# Substitutions in a nanobody against a CPCC domain-containing protein

The target is a cysteine-rich CPCC domain-containing protein from Campylobacterales, possibly a single domain of it.

Target sequence: MSLALCFNCGNVKFGALCECDKCGIASTGDMDLDILFSDWHFSEDVLSKFGNVIVQIQQNTNDKNLAFWTFLKFISNEYPKILSIDVDERLVNEVEQILAELQIERFEIA

Starting nanobody, numbered sequentially along the chain: QVQLQESGGGLVQPGGSLRLSCAASGSTSRILSTGWYRQVPGKERELVATIFRSGITFFADSARGRFTISRGNAKNTVYLQMNNLKPEDTAVYYCWSIVRTPGEEKTWGQGTQVTVSS

All structures and outcomes described here are computed predictions rather than measurements.

## Step 1: S to D at position 33

The starting nanobody is the first template, the best design so far, against which a substitution is judged. Its S33, in CDR1, only grazes target I35. Changing it to D gives a predicted loss, and the template stands. No reliable binding pose emerges, perhaps because a charge is poorly accommodated beside a hydrophobic side chain.

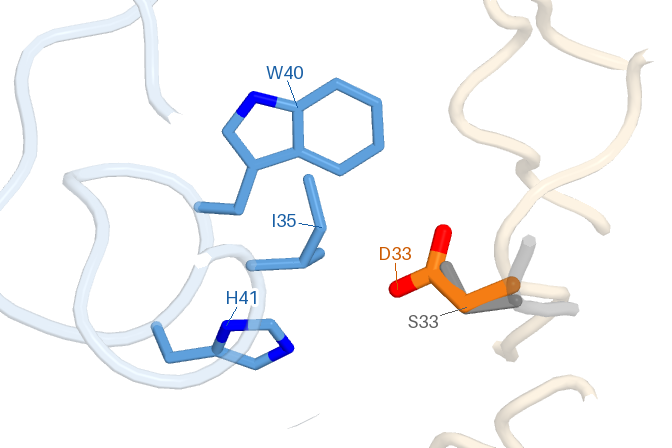
S to D at position 33 near target I35, W40 and H41, with the old side chain gray, the new one orange and target residues blue. Only one of the repeated predictions is pictured each time, with dashes for its possible hydrogen bonds; the discussion ignores those that don't recur across predictions.

## Step 2: F to L at position 58

Binder F58, in CDR2, rests against target L36, H41 and F42. With L in its place, predicted affinity decreases, so F stays. The variant has no dependable pose, and the patch may need a broad aromatic face.

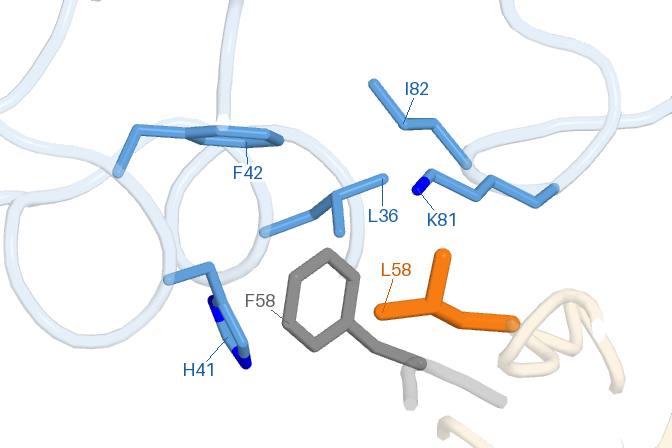
F to L at position 58, with target L36, H41 and F42.

## Step 3: I to L at position 98

In CDR3, I98 lies against target W40. Its isomer L leaves predicted affinity essentially unchanged and is not adopted. L98 contacts target I35 instead, apparently trading one hydrophobic partner for another.

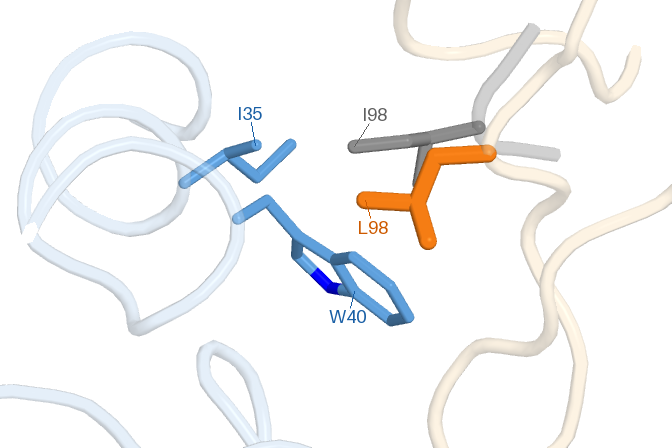
I to L at position 98, with target I35 and W40.

## Step 4: F to K at position 52

The CDR2 residue F52 contacts target H41 and the helical residues D32, I35 and L36. Substituting K produces a large predicted loss, and the template is retained. The model cannot place this variant with confidence. Although lysine could pair with D32, its charge probably suits I35 and L36 poorly.

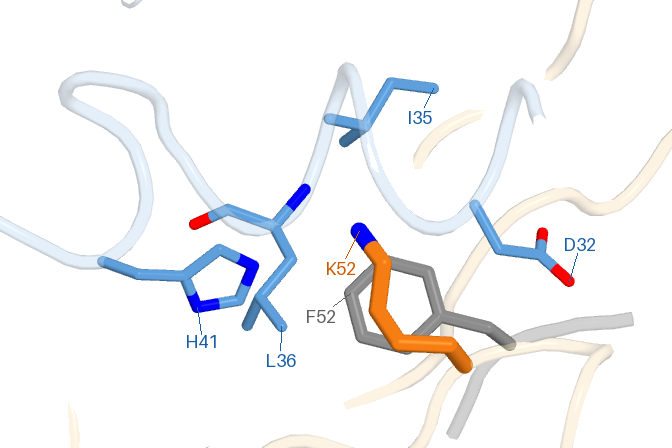
F to K at position 52, with target D32, I35, L36 and H41.

## Step 5: F to Y at position 52

Y adds a hydroxyl to the ring that meets target D32, I35, L36 and H41. This is predicted to destabilize the complex greatly and is discarded. The pose is again uncertain, suggesting little room for extra bulk or polarity.

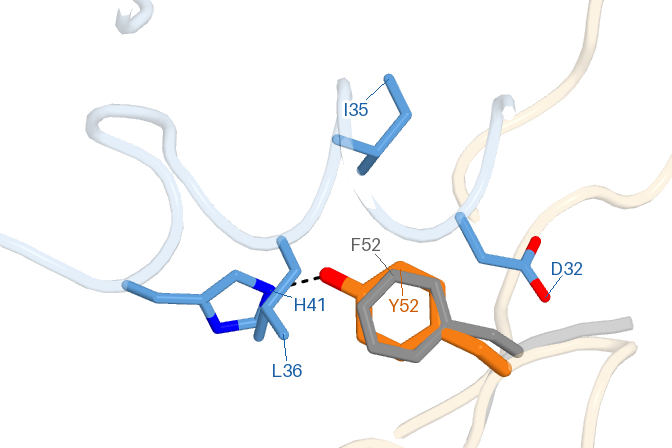
F to Y at position 52, with target D32, I35, L36 and H41.

## Step 6: F to L at position 52

Here the ring touching target D32, I35, L36 and H41 gives way to a branched aliphatic side chain. Predicted affinity increases, and L52 enters the template. It keeps the helical contacts while giving up H41. A somewhat smaller hydrophobic group may fit more comfortably against the helix.

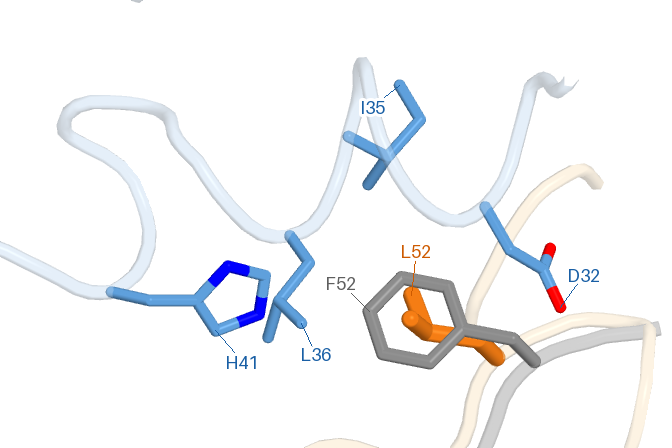
F to L at position 52, with target D32, I35, L36 and H41.

## Step 7: P to D at position 102

P102, in CDR3, makes no persistent contact with the target. Replacing it with D brings no appreciable predicted gain or loss, so P remains. D102 also stays clear of the target, which probably explains the tolerance.

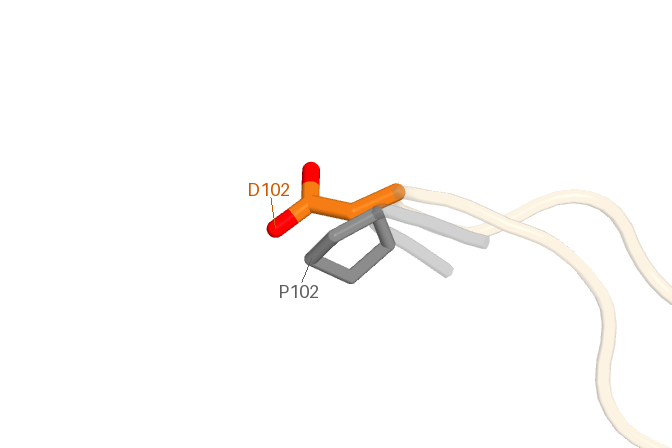
P to D at position 102, with no target residue close enough to draw.

## Step 8: F to L at position 58

This substitution is now made alongside L52, with F58 still against target L36, H41 and F42. A large predicted loss follows, and F is kept. Once more no trustworthy pose is found. The preference for leucine at position 52 evidently does not extend to this site.

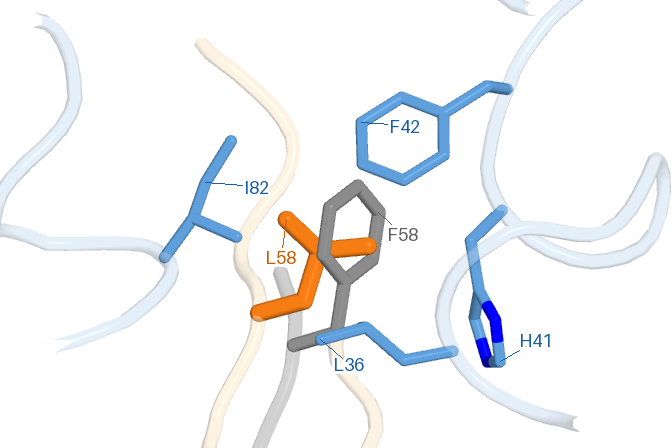
F to L at position 58, with target L36, H41, F42 and I82.

## Step 9: R to P at position 100

R100, in CDR3, leans on target L17. P here is predicted to destabilize the complex and is not carried forward. It only brushes L17, and binder E104 loses its packing against target W40. Proline lacks arginine's reach and may also bend the loop unfavorably.

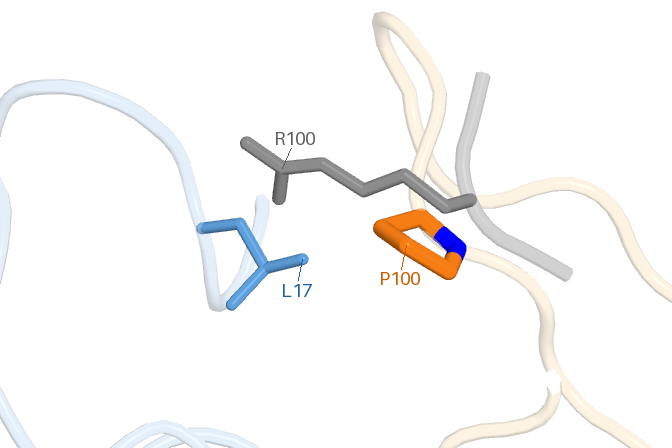
R to P at position 100, with target L17.

## Step 10: V to I at position 99

V99, also in CDR3, has no lasting target contact. Enlarging it to I yields a predicted gain, and I99 joins the template. The new residue makes no lasting contact either, while binder K106 ceases to pack against target W40. The contacts do not explain the gain, though an effect on loop shape is possible.

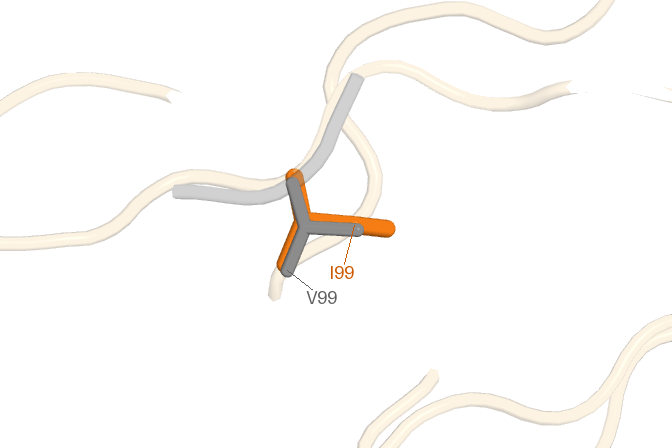
V to I at position 99, with no target residue close enough to draw.

## Step 11: E to I at position 104

E104, in CDR3, hydrogen bonds to the backbone of target S2 and A16 and to the S2 side chain, and also lies against W40. With I, predicted affinity decreases sharply, so E stays. No credible pose results, plausibly because a hydrocarbon side chain cannot accept those hydrogen bonds.

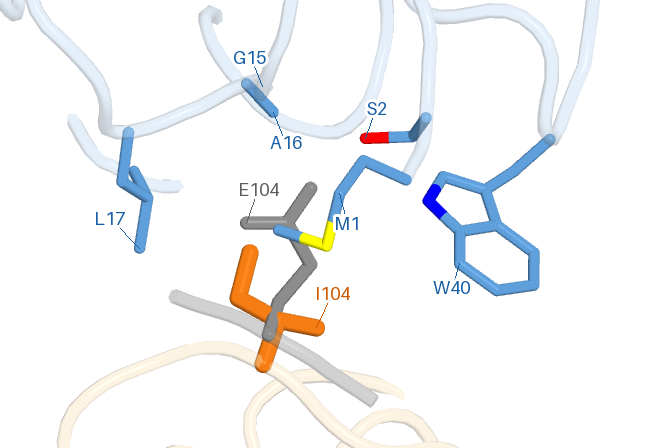
E to I at position 104, with target S2, A16, L17 and W40.

## Step 12: E to L at position 104

L now replaces the glutamate that engages target S2, A16 and W40. The predicted loss is large, and the template is unchanged. L104 packs against target L17 and binder K106 returns to W40, but the glutamate's hydrogen bonds are gone. Together with the isoleucine result, this suggests that nonpolar contact cannot compensate for them.

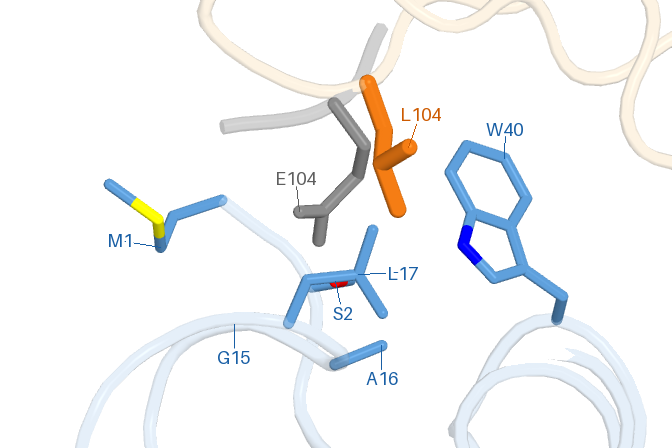
E to L at position 104, with target S2, A16, L17 and W40.

## Step 13: F to M at position 58

Flexible M takes the place of the ring against target L36, H41 and F42. It is predicted to destabilize the complex substantially and is set aside. M58 reaches the same residues, so contacts alone do not account for the loss. As with leucine, the missing feature may be a flat, rigid surface.

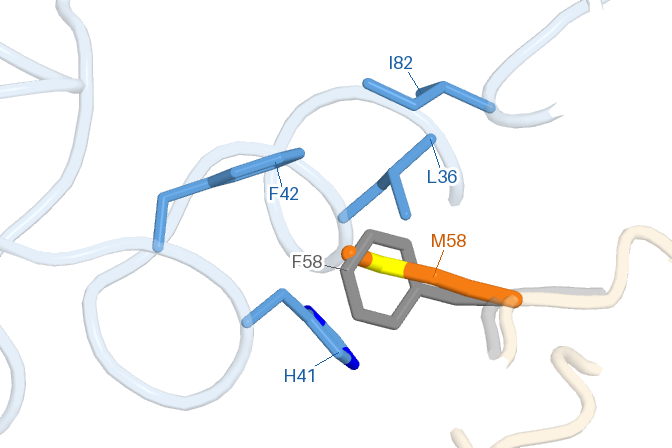
F to M at position 58, with target L36, H41, F42 and I82.

## Step 14: K to E at position 106

In the current template, the CDR3 residue K106 makes only glancing contact with target W40. Reversing its charge with E gives a large predicted gain, and E106 becomes part of the template. It both packs against W40 and hydrogen bonds to it. The likely explanation is that a carboxylate can accept a bond from the indole NH, which lysine cannot.

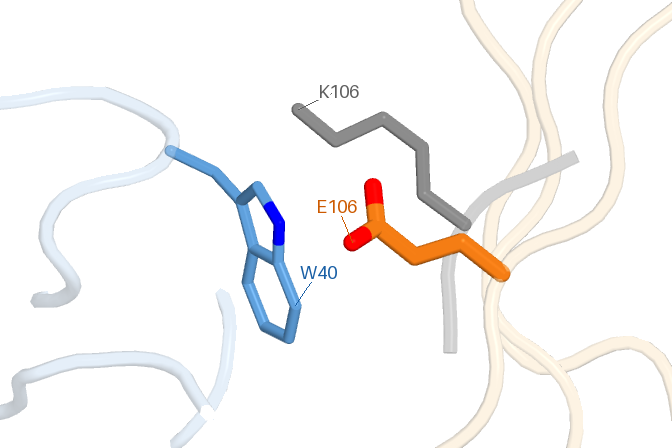
K to E at position 106, with target W40.

## Step 15: F to M at position 58

With E106 present, M is again substituted for F58, the partner of target L36, H41 and F42. Predicted affinity decreases steeply, and F remains. M58 keeps those partners. Elsewhere, binder Y37 gains a hydrogen bond to the target's W40 backbone and binder I98 meets I35, while E104 loses its bond to the S2 backbone. These shifts apparently do not make up for the ring.

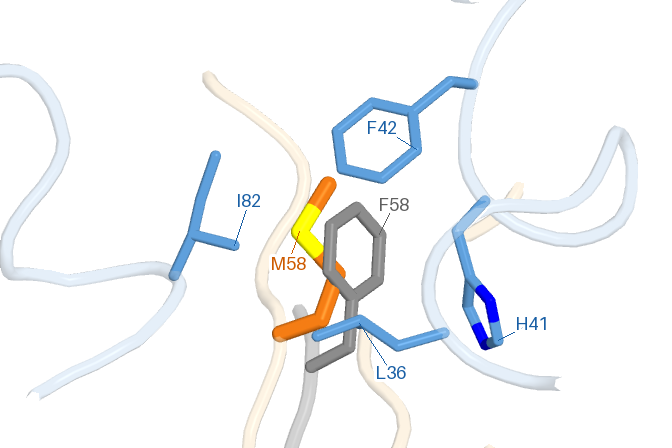
F to M at position 58, with target L36, H41, F42 and I82.

## Step 16: S to E at position 54

S54, in CDR2, hydrogen bonds to target D32 through both backbone and side chain. E leaves the complex about as stable in the prediction, and S is retained. E54 preserves the backbone bond but otherwise just packs against D32, while binder I56 gains contact with target L36. The added packing may offset the lost bond and the neighboring like charges.

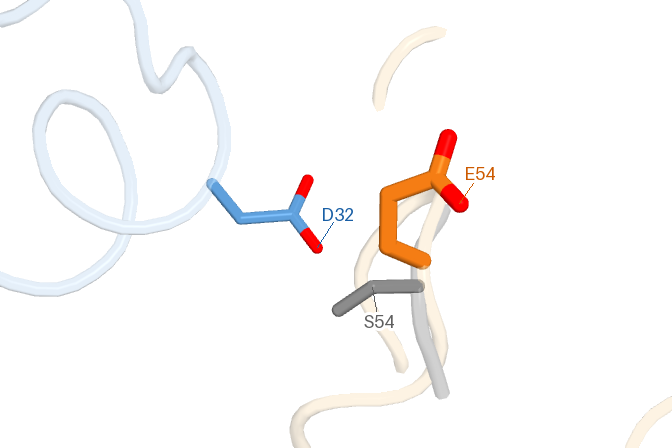
S to E at position 54, with target D32.

## Step 17: L to A at position 52

L52 covers target D32, I35 and L36. Shortening it to A causes a large predicted loss, so L is kept. A52 reaches only D32, and binder R53 loses its backbone hydrogen bond to that residue. Alanine is probably too small to fill the space against the helix.

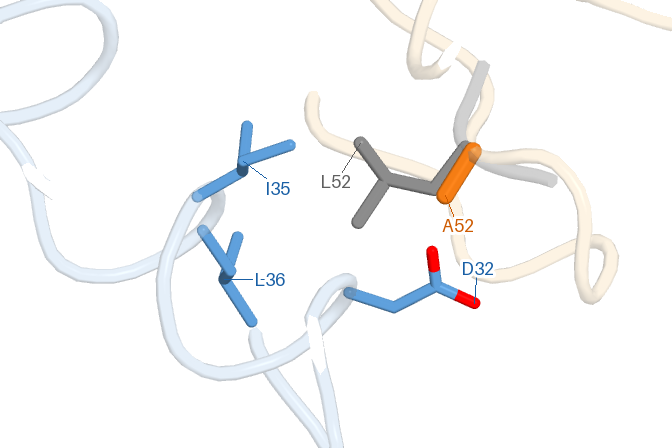
L to A at position 52, with target D32, I35 and L36.

## The final design

The best design carries F to L at position 52, V to I at position 99 and K to E at position 106. It shows a large predicted gain over the starting nanobody, and its interface is modelled with confidence.

Final sequence: QVQLQESGGGLVQPGGSLRLSCAASGSTSRILSTGWYRQVPGKERELVATILRSGITFFADSARGRFTISRGNAKNTVYLQMNNLKPEDTAVYYCWSIIRTPGEEETWGQGTQVTVSS

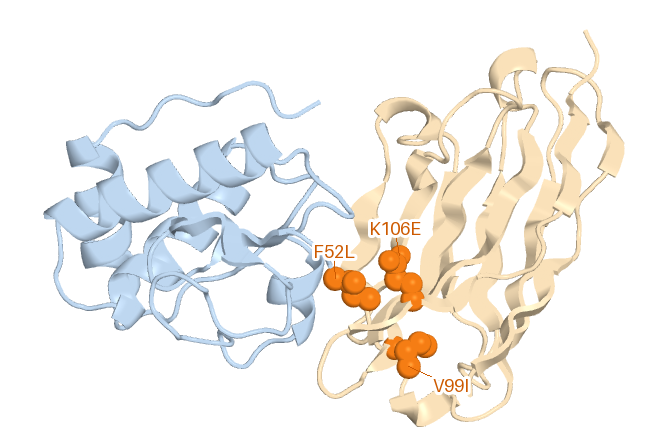
The final complex, with the target pale blue, the binder pale orange and side chains that differ from the start as orange spheres.

## What the target wants from a binder

Against the target's helical I35 and L36, the predictions favor a medium-sized hydrophobic side chain at binder position 52. L does better than F, while K, Y and A do much worse. At position 58, facing target L36, H41 and F42, they favor F over L or M in every template tested.

In CDR3, they favor glutamate at position 104, bonding to target S2 and A16, and at position 106, bonding to target W40. I is preferred to V at position 99, seemingly for an indirect reason. Binder L32, L47, T50, R53, R64 and W96 also contact the target, but their importance is untested.

Positions 54, 98 and 102 tolerate the substitutions tried, without benefit. The predictions argue against D at position 33, P at position 100, and exchanging the hydrogen bonds of E104 for hydrophobic bulk.